User: The target is an XRE family transcriptional regulator from Pseudonocardiaceae, possibly a single domain of it.

Target sequence: MPEPIFEAAAILGARIRARRQELKLSQEQLDGRTGVHWSYLGQVERGLRNPSLRNLLRLADGLEIDLAELVRELPAPPADEGENGPERRPRRV

Starting minibinder, 88 residues: MSERVKKLLEKALEYAKEMLEKGYKGVVDVDEKGRVIIALNNNSFIAVDPKKKELHFVDEIKGKAYDLTAEDEKEVSEEIEKVEKALQ

Folding the sequences together gives this model.
């Protein structure tokens, strides 16, 4: 199974998932509220994506929560890993 | 759904099975509902819902997702071609 791209992505993803589940929303229902596709949302929740500010604002709105609560105290990423991370195994298609 | 897209959905599932059997864990992910995510390149992937028979293409650069099984084939012909080539 793929590993999170960096620690903050894993923590943010877990917070998004927990809030969605607290609201009893499926990923598809949150997609309907936000326009963030459910497949992308699933990967964000697992820390596999680095969502844009635009996507974060859309998600916070659909989750009925201030974005500040989702991003509070996130650790800084390591140098050279500010996005999706430079290494993926196995091959790209 | 057109026959072209139906065959592509079937090929995506076969490709995912092959990648998982070969141990390419970073290429294919299966979610809790049994939906299959297949990485195509750095900025795109497909999502297959085998229960609903849906094939989706996600282009992270454009920030768009396409339901290839629901769209008019003319409107997503480039996306279909990208997926076909990626699954070769």

Where is the site?

Expert: It spans the target's helical residues from His37's neighbors Trp38 to Arg46, nearby helices and loops, and both chain ends. Every structure and outcome here is computed, and none is measured. The starting binder has no reliable pose. Each variant is compared with the parent, the best design so far.

User: Does K25M with N41W and V58Q improve recognition?

Expert: No, predicted recognition worsens. Binder positions 25 and 41 lie in loops and 58 in strand 4. Neither design docks convincingly, so contacts cannot explain the difference.

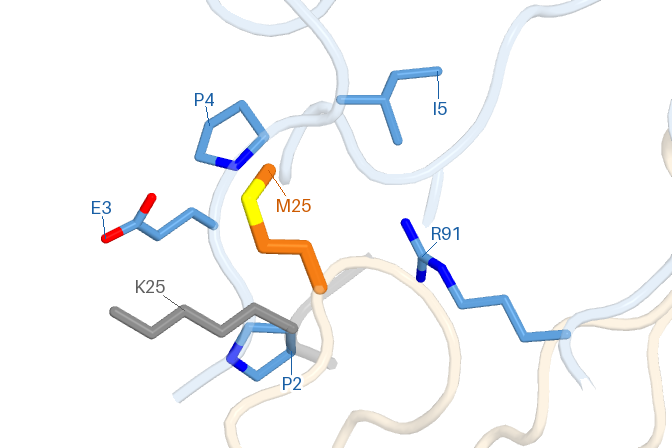
K25M near target Pro2, Glu3, Pro4, Ile5 and Arg91, with the old binder overlaid on the new pose (old side chain gray, new orange, target blue). Only one of the repeated predictions is pictured each time, with dashes for its possible hydrogen bonds; some don't hold up in repeat predictions, and the text doesn't count them.

User: What happens to binding with I61K?

Expert: It is predicted to improve, and this becomes the parent. The binder loop trades a hydrophobic side chain for a charged one, but Lys61 makes no consistent target contact, leaving the gain unexplained.

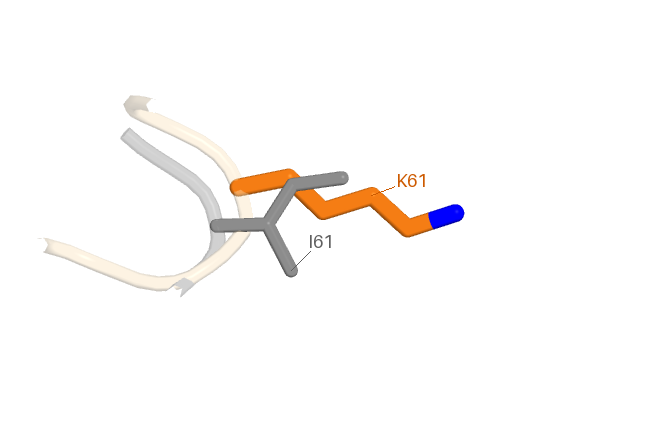
I61K, with no target residue near enough to draw.

User: Would I37Y with G63D bind less well than the parent?

Expert: No, it is expected to bind far better, and both edits stay. In binder strand 2, Ile37 only grazed target Ser39 and Gln43; the larger Tyr37 rests against both and Trp38. Asp63, in strand 5, gains a salt bridge to target Arg58. The pose moves, bringing binder Tyr15 and Tyr24 onto the target's C-terminal tail. Neither edit can take sole credit.

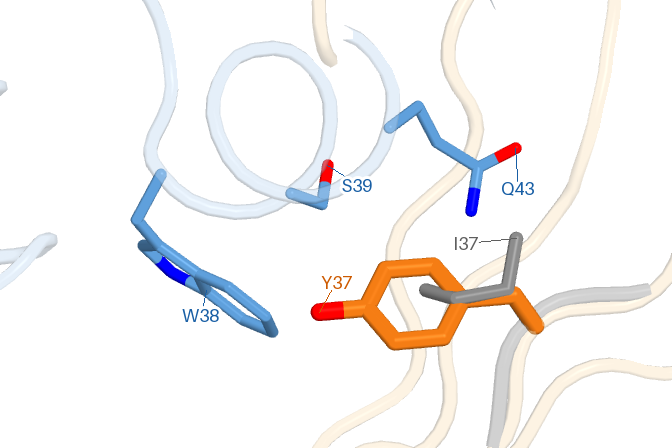
I37Y beside target Trp38, Ser39 and Gln43, with the old binder overlaid on the new pose.

User: True or false: Y37F with E54M would outperform the parent.

Expert: False, it is predicted to fall far behind, with no dependable pose. Binder Tyr37 loses its hydroxyl beside target Trp38, Ser39 and Gln43, while strand 4 loses a charge that had no regular partner. Either could be responsible.

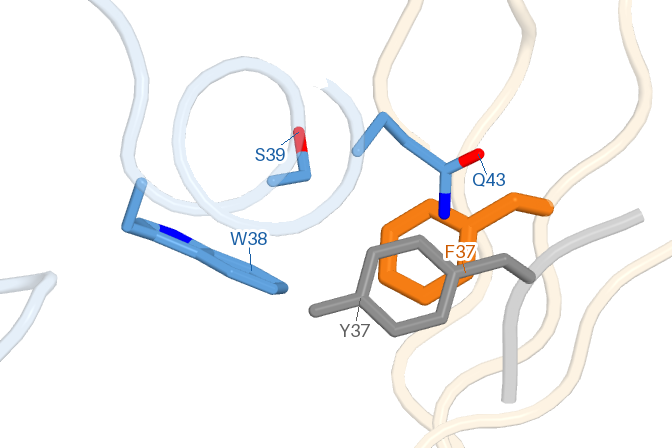
Y37F beside target Trp38, Ser39 and Gln43.

User: Would you expect A65V to destabilize the complex?

Expert: Yes, severely, in the model. Ala65 in binder strand 5 sits against target His37, and with valine no reliable pose emerges. The branched side chain may fit poorly among this parent's other residues.

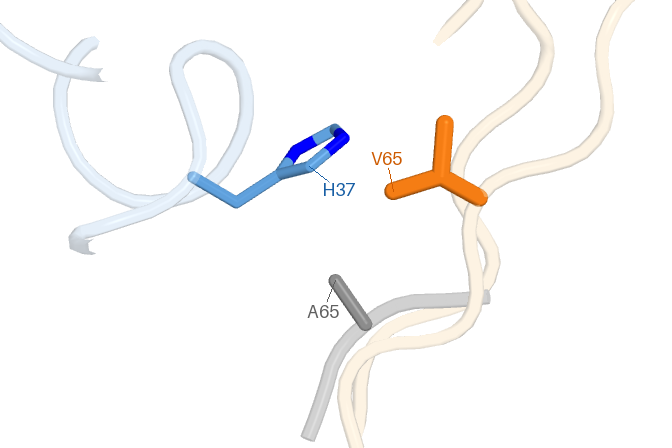
A65V near target His37, with the variant overlaid on the earlier pose.

User: Identify the impact of N42D on binding strength.

Expert: Predicted strength is essentially unaffected, so the parent stands. Binder loop residue Asn42 hydrogen-bonded with target Arg49, Asn84, Gly85 and Glu87; Asp42 just touches Pro90. Binder Tyr15 and Tyr24 also lose their tail contacts, suggesting that this particular grip on the tail is dispensable.

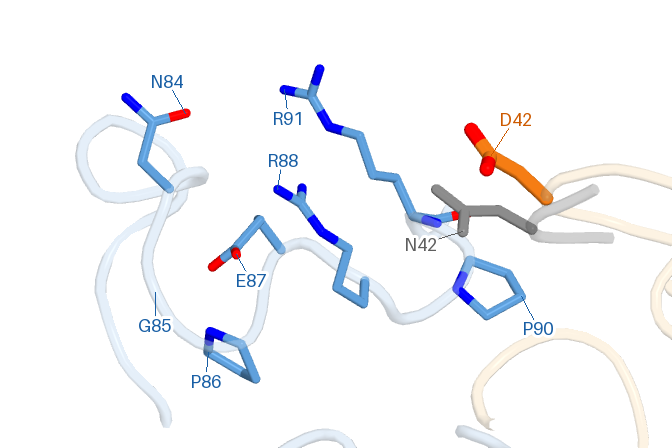
N42D beside the target's tail, including Asn84, Gly85, Glu87 and Pro90.

User: Does D29F with V58Y and A65V improve recognition?

Expert: Yes, predicted recognition improves, and all three carry forward. In binder strand 1, Phe29 gives up aspartate's salt bridge to target Arg46 but covers Met1, Pro2, Arg46 and Leu48, a largely nonpolar patch suited to a ring. Tyr58 lies against target Tyr40 and Arg49, where valine only brushed Ser39 and Tyr40. Val65 still meets His37, so its effect seems to depend on its companions.

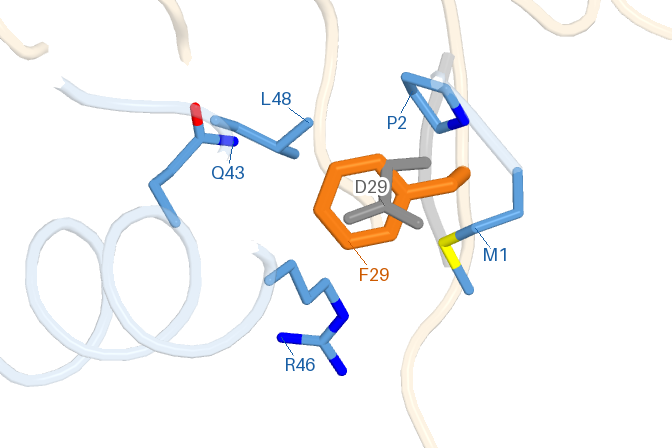
D29F among target Met1, Pro2, Gln43, Arg46 and Leu48.

User: What happens with F29M, F45Y and Y58N?

Expert: Predicted binding gets much weaker, and the pose becomes uncertain. The binder loses its rings at 29 and 58, while strand 3's Phe45, nestled against target Ser39, Tyr40, Gln43 and Arg49, gains a hydroxyl. Lost packing or crowding could be the cause.

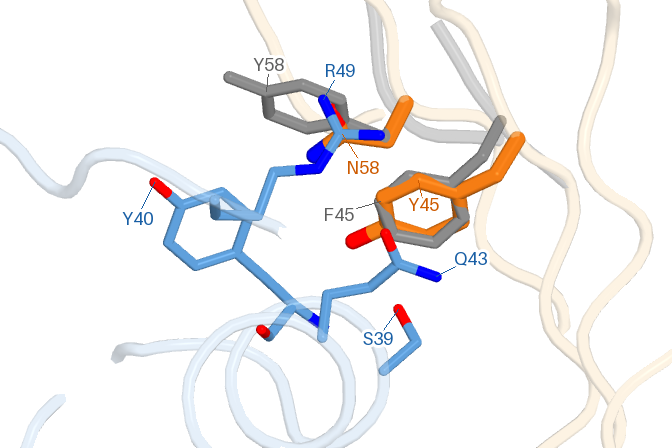
F45Y and Y58N near target Ser39, Tyr40, Gln43 and Arg49, with the variant overlaid on the earlier pose.

User: Would R35K with Y37H and H56Y bind less well?

Expert: No, about as well in the model, and the parent stays. In strand 2, binder Lys35 keeps arginine's contacts with target Glu28 and Trp38 but loses its hydrogen bond to Gln27. Binder His37 still touches Ser39 and now hydrogen-bonds to Gln43. Strand 4's Tyr56 preserves packing against target His37 and Trp38, without histidine's hydrogen bond. Similar chemistry seems to do similar work.

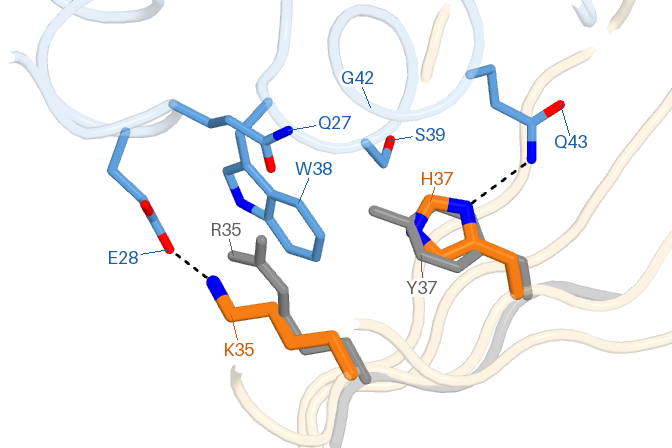
Y37H and R35K near target Gln27, Glu28, Trp38, Ser39 and Gln43.

User: True or false: V27Y with E71D would outperform the parent.

Expert: False, they are predicted to tie, so neither edit is kept. Both lie in binder loops. Unlike valine, Tyr27 reaches target Arg88, Arg89 and Pro90 and hydrogen-bonds to the Arg88 backbone. Position 71 stays unengaged. The added tail contacts bring no evident gain.

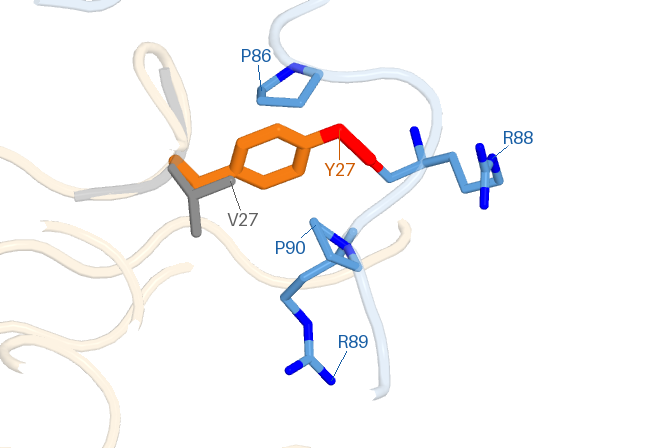
V27Y near target Arg88, Arg89 and Pro90, with the old binder overlaid on the new pose.

User: Would you expect R35A with N43F and F45M to destabilize the complex?

Expert: Yes, it is likely much less stable, and no convincing pose remains. Binder Ala35 cannot pair with target Glu28, Met45 removes a central ring, and Phe43 adds bulk where strand 3's backbone bonded to target Arg49. Their separate effects are unknown.

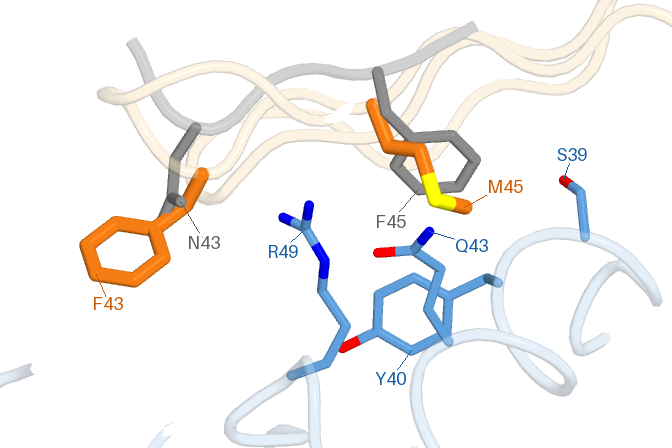
F45M and N43F near target Ser39, Tyr40, Gln43 and Arg49, with the variant overlaid on the earlier pose.

User: Identify the impact of Y58F.

Expert: Predicted binding strength drops sharply. Binder Phe58 still meets target Tyr40 but loses Arg49, and the pose moves. Only a hydroxyl is removed, so it probably helps seat the ring, although no hydrogen bond to the target is evident.

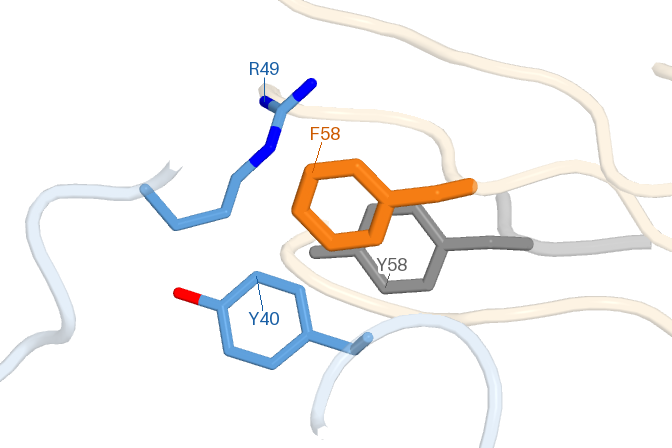
Y58F beside target Tyr40 and Arg49.

User: Does V27Y with A39N and H56Y improve recognition?

Expert: Yes, predicted recognition improves, making this the parent. Binder Tyr27 lies along target Arg88 to Pro90, bonding to the backbone, and Tyr56 keeps histidine's packing against target His37 and Trp38. In strand 2, Asn39's amide hydrogen-bonds to target Gln43, which alanine could not. Both tyrosines appeared in tied variants, which points toward Asn39 or the combination without isolating either.

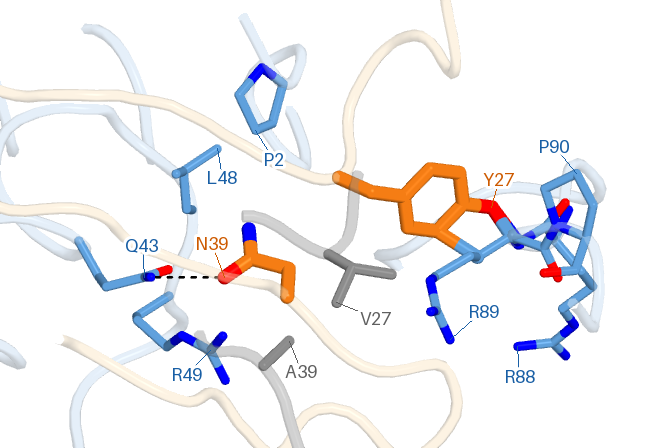
V27Y and A39N near target Gln43, Arg88, Arg89 and Pro90.

User: What happens with F29L, K33R and N41S?

Expert: Binding is expected to weaken. Binder Leu29 keeps target Met1, Pro2 and Arg46 but loses Gln43 and Leu48. In the loops, Arg33 preserves the salt bridge to target Glu28, while Ser41 trades asparagine's hold on Arg89 for a touch on Pro90. The smaller side chains are plausible causes.

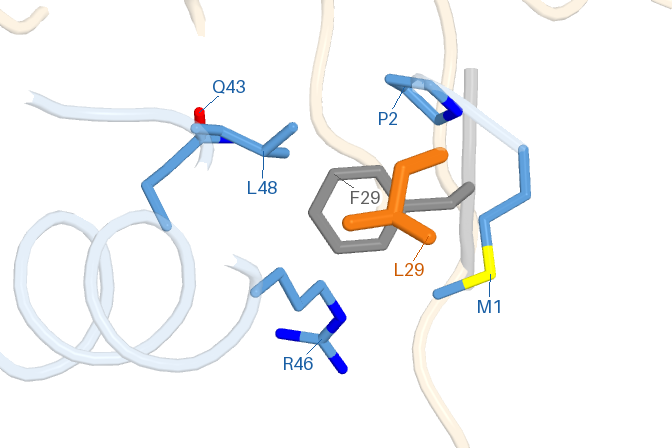
F29L among target Met1, Pro2, Gln43, Arg46 and Leu48.

User: Would V65A bind less well?

Expert: Yes, far less well in the model. Either binder residue touches target His37, and new tail contacts even appear, so the contacts do not explain it. Valine may fill the space better here, although alanine was favored before the other edits accumulated.

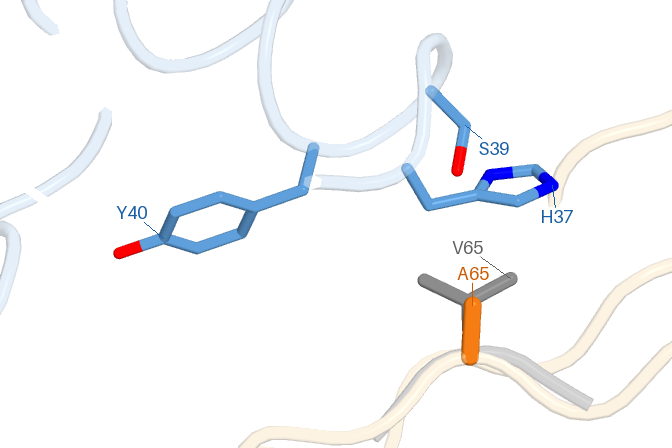
V65A near target His37, Ser39 and Tyr40.

User: True or false: M19Q with K25V and G26I would outperform the parent.

Expert: False, it is predicted to underperform. Binder Met19 in helix 1 skimmed target Arg89, and Gly26 skimmed Pro2; none of the replacements holds a contact. The pose moves, and binder Tyr27 loses its packing against Arg89 and Pro90. Replacing flexible glycine may reshape that loop.

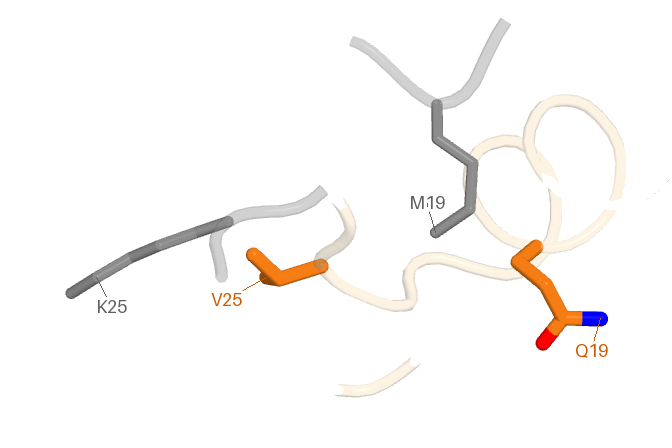
M19Q and K25V, with the old binder overlaid on the new pose and no target residue near enough to draw.

User: Would you expect K25R to destabilize the complex?

Expert: No, stability likely stays about the same, and the parent remains. Binder Arg25 keeps the charge and gains a backbone hydrogen bond with target Met1, perhaps offset by lost packing at Pro90 and Arg89.

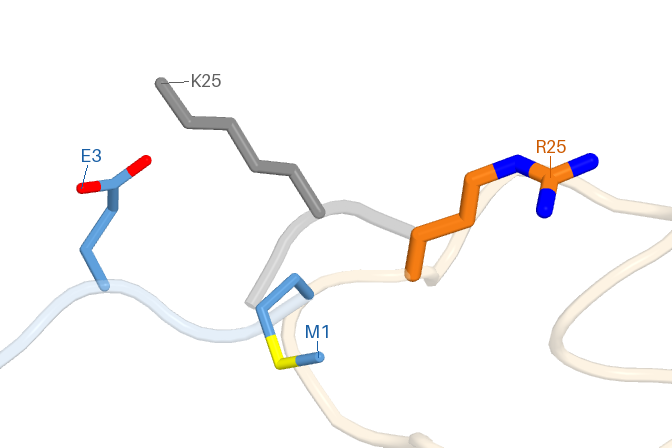
K25R near target Met1 and Glu3.

User: Which design is best overall?

Expert: The one carrying V27Y, D29F, I37Y, A39N, H56Y, V58Y, I61K, G63D and A65V. It has a confidently modelled interface and is predicted to bind far better than the start.

Final sequence: MSERVKKLLEKALEYAKEMLEKGYKGYVFVDEKGRVYINLNNNSFIAVDPKKKELYFYDEKKDKVYDLTAEDEKEVSEEIEKVEKALQ

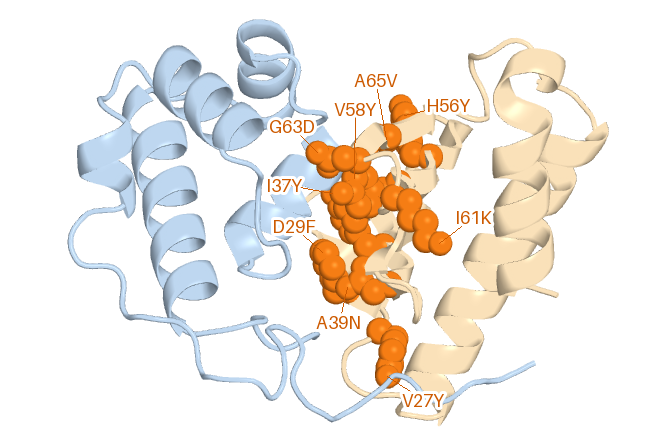
The final complex, with the target pale blue, the binder pale orange and side chains changed from the start as orange spheres.

User: What does this target want from a binder?

Expert: The predictions favor a sheet bearing aromatic side chains: binder Phe29 over target Pro2 and Leu48, Tyr37 against Trp38 and Ser39, Phe45 against Tyr40 and Gln43, and Tyr58 against Tyr40. Binder Tyr56 and Val65 flank target His37. Around these, they favor positive charge at binder positions 33 and 35 for target Glu28, binder Glu32 for Arg17, and a hydrogen-bonding group such as Asn39 for Gln43. Binder Tyr15, Tyr24, Tyr27 and Asn41 hold the tail, though extra contacts there are no reliable gain.

The clearest edits to avoid are removing Tyr58's hydroxyl and shrinking Val65 in this setting. Replacing Phe29 or Phe45 also looks risky, but that evidence comes only from combined edits.